Client: My target is a bacterial CHAP domain-containing protein: MPYDGASAASYADSHAQPDSTGECAKYVRRAIEWGGISLPRTRYAKDYGPILKAAGFRAALGAPRKGDVIVIQPAPGHPAGHMAIYDGAHWISDFKQRHGFYPDPAYRNAQPSYEIYRHD

The starting design is a 68-residue minibinder: SERSGEAFSRRAMQRLIQIIRQVGGSPREQAARFRNAIREMAKSAPPKQARKMLRMEREGIRQLLQSQ

Modelled complex:
Amino acid sequence: MPYDGASAASYADSHAQPDSTGECAKYVRRAIEWGGISLPRTRYAKDYGPILKAAGFRAALGAPRKGDVIVIQPAPGHPAGHMAIYDGAHWISDFKQRHGFYPDPAYRNAQPSYEIYRHD
Amino acid sequence: SERSGEAFSRRAMQRLIQIIRQVGGSPREQAARFRNAIREMAKSAPPKQARKMLRMEREGIRQLLQSQ
């Protein structure tokens, strides 16, 4: 099943909001859908790992590539976890993240576990 | 960035089955991928939701094995 990670990343870039909307998984899911894979919906970003694997994504090793998707487990005060897609320079969720894949100070302080997923 | 939407539902299960079929493989391989995904999600779900997911596991496996 083909996935166009460059198109997904471009979609994410053009739809990113100025600030967080609390809807990271929705935005990333729509970007992945634009890339060719229509994922099922689930309540929390943290639950998308097994869904991505079922859709043919694999754990990525090494430097991130355009179209890679990160799933981050919850941080204190953030029970849903987090998702973002890599555009070649930045991680994009519902907004363009300025300081790496952890989206805000709570995540950067707690450094919860994560997995990066890639689809060829 | 904390939420993606509603709880895992029958509609979400049907979409997951569709994606697994589009990825391909034998019926047994597809059923195994579905089972693994459901069980992994259930590990971190509240008990009531986990029981619902495990009931969906049986239904989804049946659909994948019977439709091919």
């Amino acid at each position: 099943m083909p996935y166009d990670g460059a198109s997904a990343a471009s979609y994410a870039d053009s739809h990113a909001q100025p600030d967080s909307t609390g809807e990271c998984a929705k935005y990333v899911r729509r970007a992945i859908e634009w890339g060719g894979i229509s994922l099922p919906r689930t309540r929390y970003a943290k639950d998308y790992g097994p869904i991505l694997k079922a859709a043919g994504f694999r754990a990525a090793l090494g430097a991130p590539r355009k179209g890679d998707v990160i799933v981050i487990q919850p941080a204190p005060g953030h029970p849903a976890g987090h998702m973002a897609i890599y555009d070649g320079a930045h991680w994009i969720s519902d907004f363009k993240q300025r300081h790496g894949f952890y989206p805000d100070p709570a995540y950067r302080n707690a450094q919860p576990s994560y997995e990066i997923y890639r689809h060829d | 960035s904390e939420r993606s939407g509603e709880a895992f539902s029958r509609r979400a299960m049907q979409r997951l089955i569709q994606i697994i079929r589009q990825v391909g493989g034998s019926p047994r391989e597809q059923a195994a991928r579905f089972r693994n995904a459901i069980r992994e999600m259930a590990k971190s779900a509240p008990p009531k939701q986990a029981r619902k997911m495990l009931r969906m596991e049986r239904e989804g496996i049946r659909q994948l094995l019977q439709s091919q």

Where does it sit?

Consultant: The binder's opening loop lies against target G22, R43 and A80. Helix 1 covers target P40, A54 and A55, and helix 2 meets target K46, D47, P50 and K53. All structures and binding changes here are computed, not measured.

Client: I only have budget for improvements. Does trial 1 qualify, with E to Q at position 2, R to E at 3, S to P at 4 and G to L at 5?

Consultant: It doesn't; predicted binding goes down. Binder E2 originally hydrogen-bonds to target H78, but the variant cannot be placed reliably, and no single substitution can be blamed.

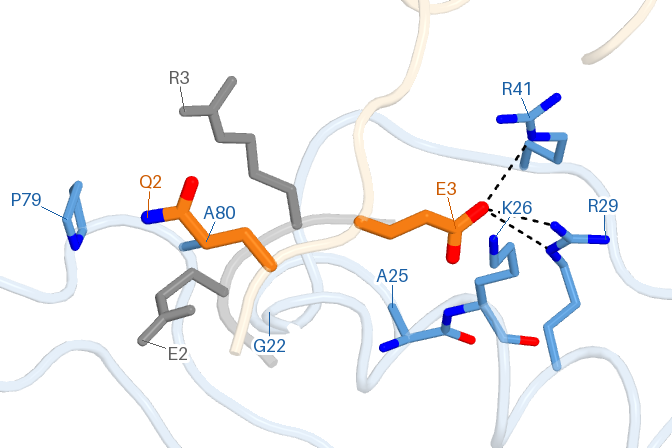
E to Q at position 2 and R to E at 3 near target G22 and A80, with old side chains gray, new ones orange and target residues blue. Here and below, any dashes link polar atoms that lie close in one sampled model; the text goes by what most predictions agree on, which may be fewer bonds.

Client: Up, down or flat for trial 2, E to K at position 40?

Consultant: Down, in the prediction. In helix 2, E40 touches target P50 and forms a salt bridge with K53. Reversing the charge may repel K53, though the variant's position is uncertain.

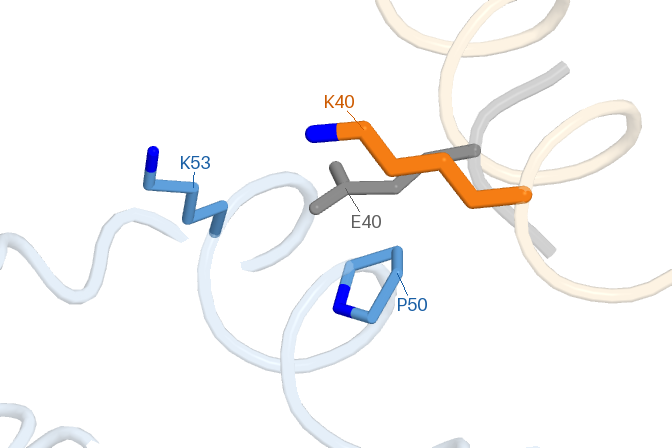
E to K at position 40, beside target P50 and K53.

Client: Describe trial 3, E to D at position 6.

Consultant: Improvement, as modelled. Both loop residues make a backbone hydrogen bond with target R43, and binder R15 loses its hydrogen bond to target S38, so the contacts don't explain the gain. This becomes the parent sequence, the basis for further substitutions.

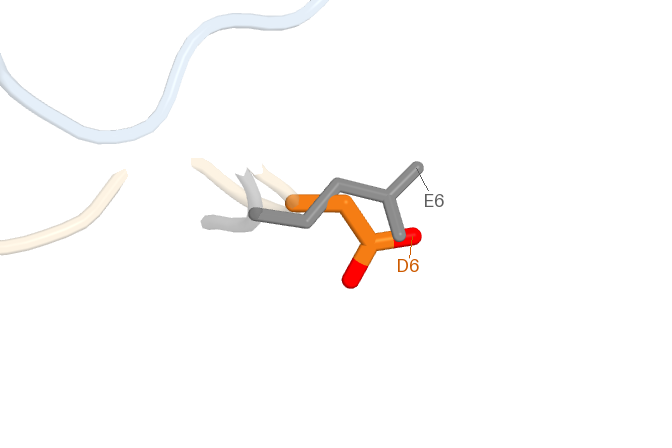
E to D at position 6, with no target residue near enough to show.

Client: Is trial 4, E to D at position 40, worth funding?

Consultant: No; predicted binding falls sharply, with no dependable arrangement. Aspartate keeps the charge but is shorter, so negative charge alone seems insufficient beside target P50 and K53.

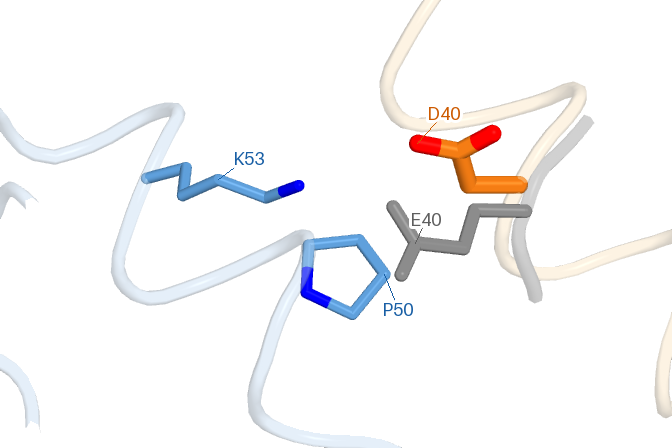
E to D at position 40, beside target P50 and K53.

Client: Which direction for trial 5, A to M at position 37?

Consultant: Far down, by prediction. The small A37 in helix 2 rests against target P50. Methionine probably crowds that spot, although its placement is unresolved.

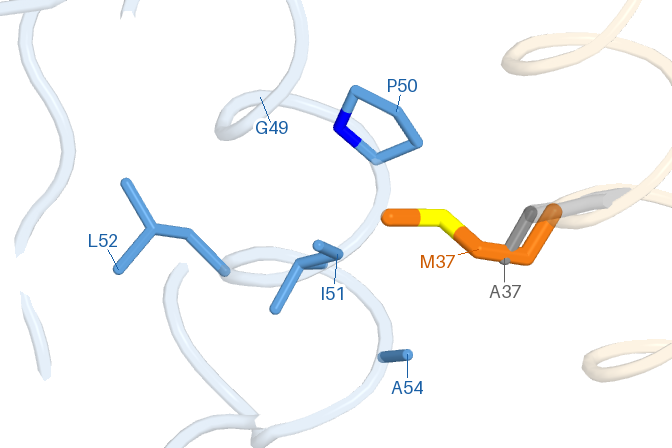
A to M at position 37, overlaid on the parent's pose near target P50 and I51.

Client: A verdict on trial 6, E to I at position 40?

Consultant: Decline, as computed. Isoleucine cannot keep the salt bridge to target K53, but without a trustworthy complex the cause stays open.

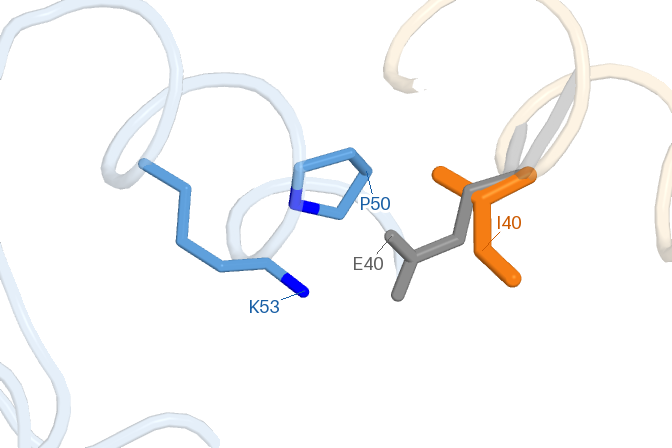
E to I at position 40, overlaid on the parent's pose near target P50 and K53.

Client: Does trial 7, R to W at position 15, make my budget?

Consultant: It doesn't; expected binding drops steeply, and no clear binding mode emerges. R15 in helix 1 lies against target S38 and P40, where a rigid, bulky ring may not fit.

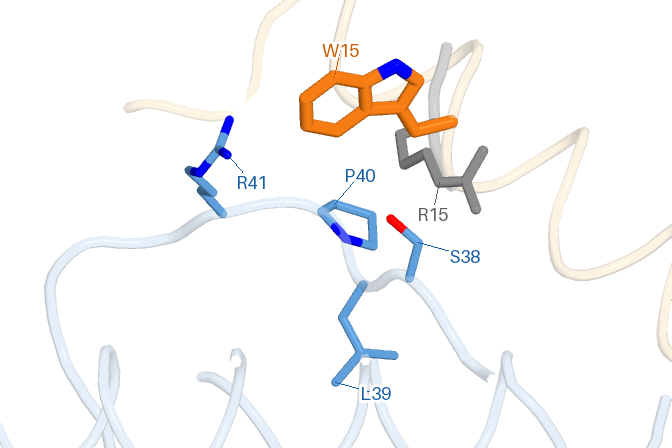
R to W at position 15, near target S38 and P40.

Client: Up, down or flat for trial 8, E to R at position 40?

Consultant: Far down, as modelled. The partner of target K53 becomes positive, as with lysine. Repulsion is plausible, but the geometry is too uncertain to tell.

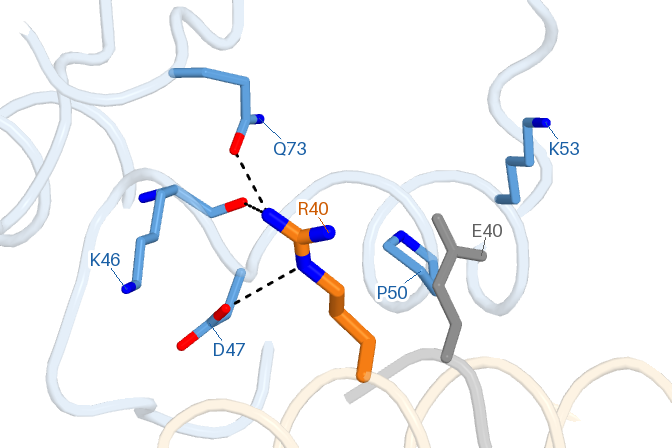
E to R at position 40, near target D47, P50 and K53.

Client: Your word for trial 9, Q to E at position 49?

Consultant: Improvement, in the prediction. Q49 in helix 3 has no lasting target contact, whereas glutamate forms a salt bridge with target R43, probably the source of the gain. Binder S44 also adds a backbone hydrogen bond to target K46. E49 joins the parent sequence.

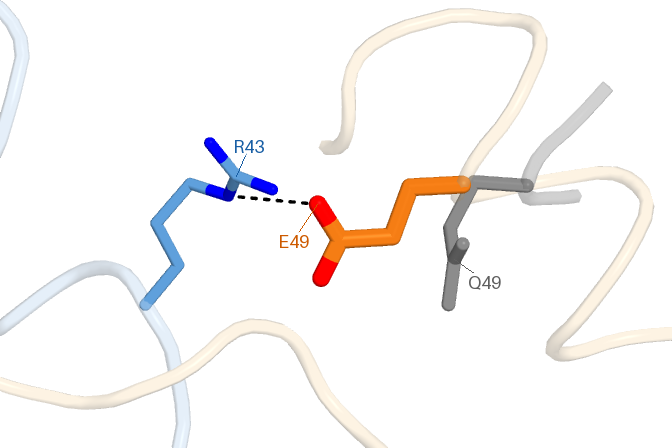
Q to E at position 49, beside target R43.

Client: Does trial 10, V to L at position 23, qualify?

Consultant: It doesn't; predicted binding goes down. V23 in helix 1 touches target A55, and leucine also reaches M1 and G56. The extra contacts don't account for the decline.

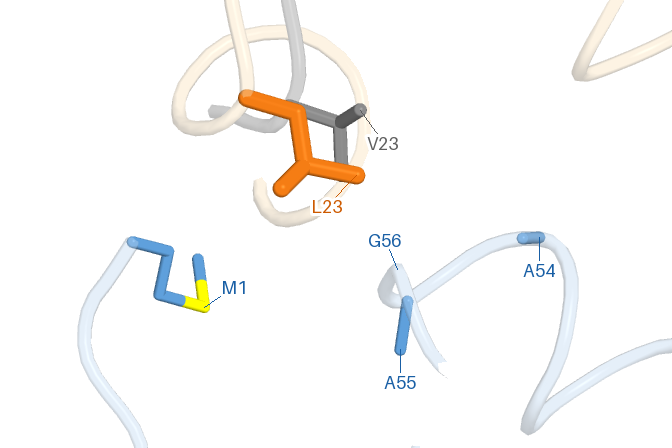
V to L at position 23, near target M1, A55 and G56.

Client: Which way for trial 11, R to V at position 3?

Consultant: Flat, as computed. Loop residue R3 lies against target Y44 and A80, while valine only grazes G22 and A80. That packing seems dispensable, though the parent sequence keeps R3.

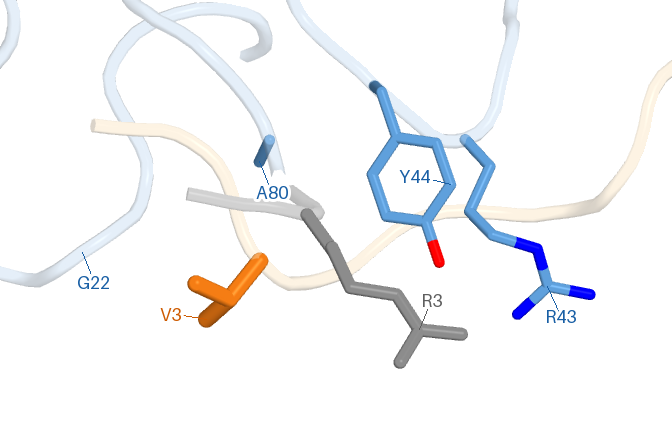
R to V at position 3, near target G22, Y44 and A80.

Client: Sum up trial 12, A to D at position 12.

Consultant: Improvement, and a large predicted one. In helix 1, alanine hardly reaches target P40 and R41. Aspartate packs against both, hydrogen-bonds to the R41 backbone and pairs with its positive side chain, which likely drives the gain. Contacts along helix 2 also shift, leaving binder E40 near the similarly charged target D47. D12 is carried forward.

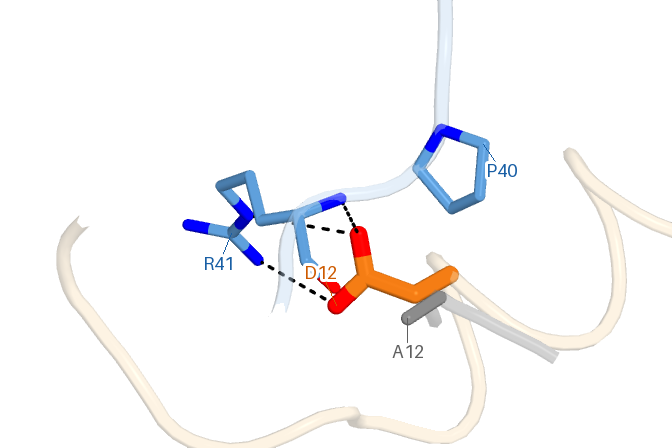
A to D at position 12, beside target P40 and R41.

Client: Should I pay for trial 13, D to P at position 6?

Consultant: Yes; predicted binding goes up. D6 by now has a salt bridge with target R41, which proline trades for packing, while binder S1 and E2 gain hydrogen bonds to the target backbone. Proline may steady the loop, and it enters the parent sequence.

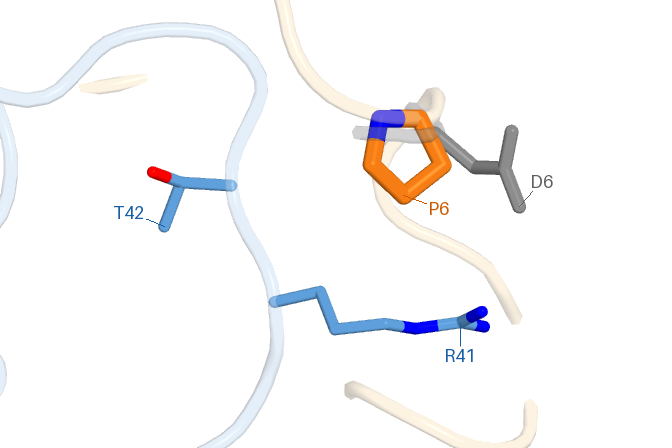
D to P at position 6, near target R41 and T42.

Client: Trial 14 combines A to P at position 7, I to L at 19, N to D at 36 and E to A at 40. Up, down or flat?

Consultant: Up, as modelled. Binder L19 adds target L39 to its contacts with M1 and A55, while positions 7 and 36 stay peripheral. E40, no longer paired with target K53, gives way to alanine, possibly easing repulsion from target D47. All four are kept, but none can be credited alone.

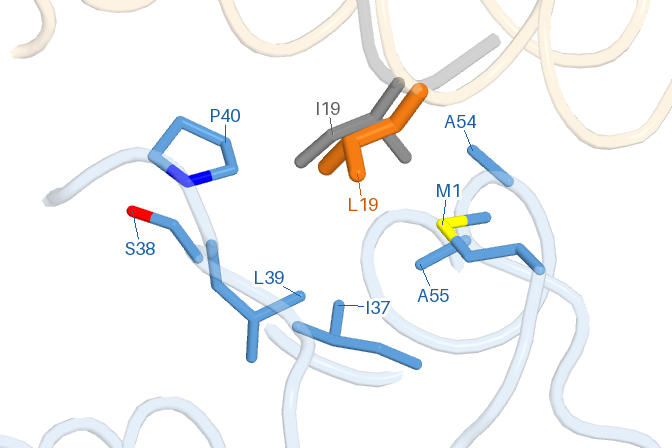
I to L at position 19, near target M1, L39 and A55.

Client: Trial 15 combines E to Q at position 2, S to N at 4, D to F at 12 and V to A at 23. One word?

Consultant: Decline, a large one by prediction. Binder F12 adds packing but loses the salt bridge and hydrogen bond to target R41. Q2 moves its hydrogen bond from target C24 to G22, N4 gains one to target T42, and A23 loses target G56. Removing D12 is a likely cause, but it isn't isolated.

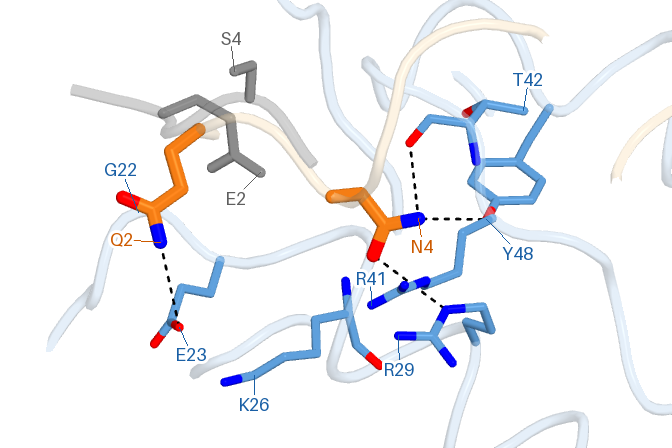
E to Q at position 2 and S to N at 4, near target G22, E23 and T42.

Client: Does trial 16, L to F at position 19, earn its cost?

Consultant: No; computed binding falls a long way. The ring keeps target M1 and A55 but exchanges L39 for I37, S38 and P40, while binder F8 loses target P40. It may be too bulky here.

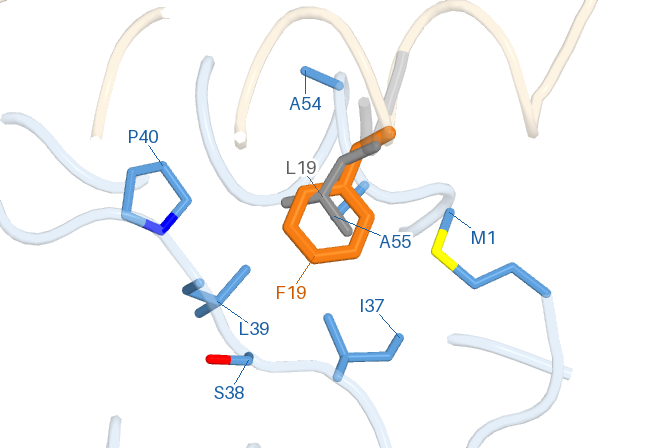
L to F at position 19, near target I37, L39 and P40.

Client: Up, down or flat for trial 17, D to R at position 36?

Consultant: Flat, in the prediction. Either residue in helix 2 merely brushes target P50, so charge seems unimportant there. D36 stays.

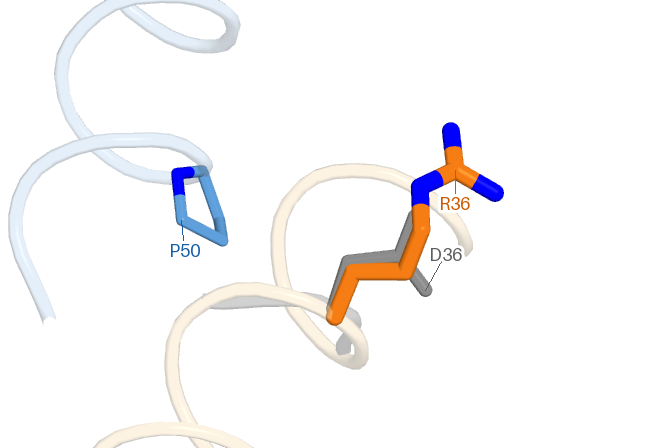
D to R at position 36, near target P50.

Client: A word for trial 18, L to M at position 19?

Consultant: Decline, as modelled. Methionine keeps leucine's contacts and adds target P40 and A54, but binder P6 loses its backbone hydrogen bond with target R43. Like phenylalanine, it may disturb the loop's fit.

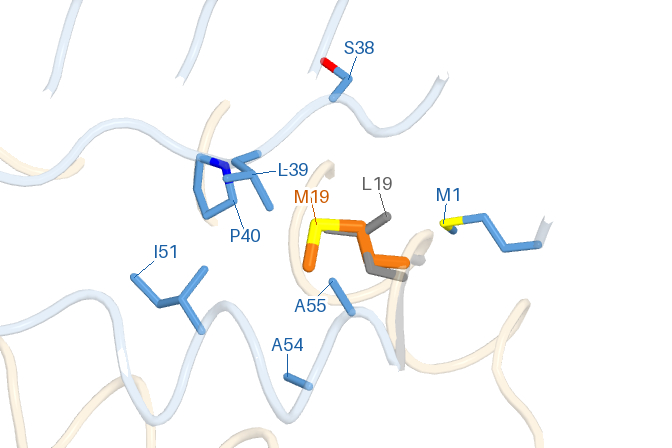
L to M at position 19, near target L39, P40 and A54.

Client: Does trial 19, P to Q at position 6, qualify?

Consultant: It doesn't; predicted binding goes down. Glutamine preserves the packing against target R41 and the backbone bond with R43, suggesting that proline's advantage is rigidity.

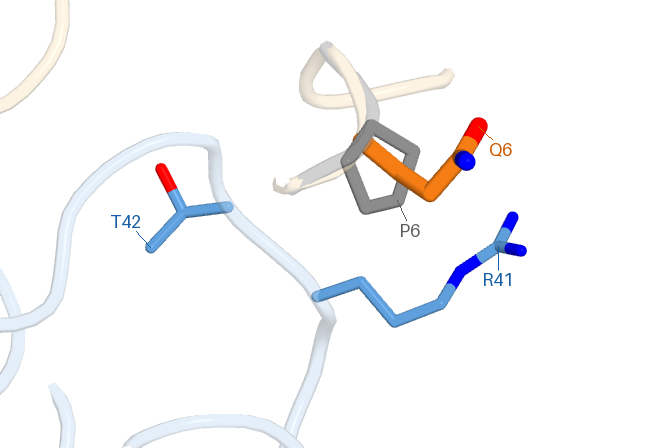
P to Q at position 6, near target R41 and T42.

Client: Which design ranks highest overall?

Consultant: The one from trial 14, predicted to bind far better than the start. It carries P6, P7, D12, L19, D36, A40 and E49: SERSGPPFSRRDMQRLIQLIRQVGGSPREQAARFRDAIRAMAKSAPPKEARKMLRMEREGIRQLLQSQ

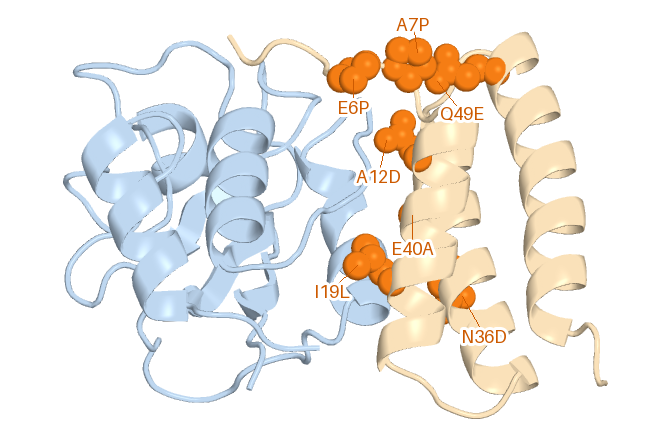
The final complex, with the target pale blue, the binder pale orange and side chains that differ from the start as orange spheres.

Client: So what does this target want from a binder?

Consultant: The predictions favor acidic side chains facing its loop arginines: binder D12 at target R41 above all, and E49 at target R43. They also favor proline at binder position 6, where the two backbones pair. Modestly sized nonpolar residues suit the packing surface, with binder L19 and V23 around target A55, and A37 against target P50.

Binder positions 3 and 36 each tolerate a change of charge. The predictions disfavor tryptophan at 15, phenylalanine or methionine at 19, leucine at 23 and methionine at 37. At 40, lysine, arginine, aspartate and isoleucine all trail glutamate, while alanine is supported only in combination. Touching more of this target does not by itself improve predicted binding.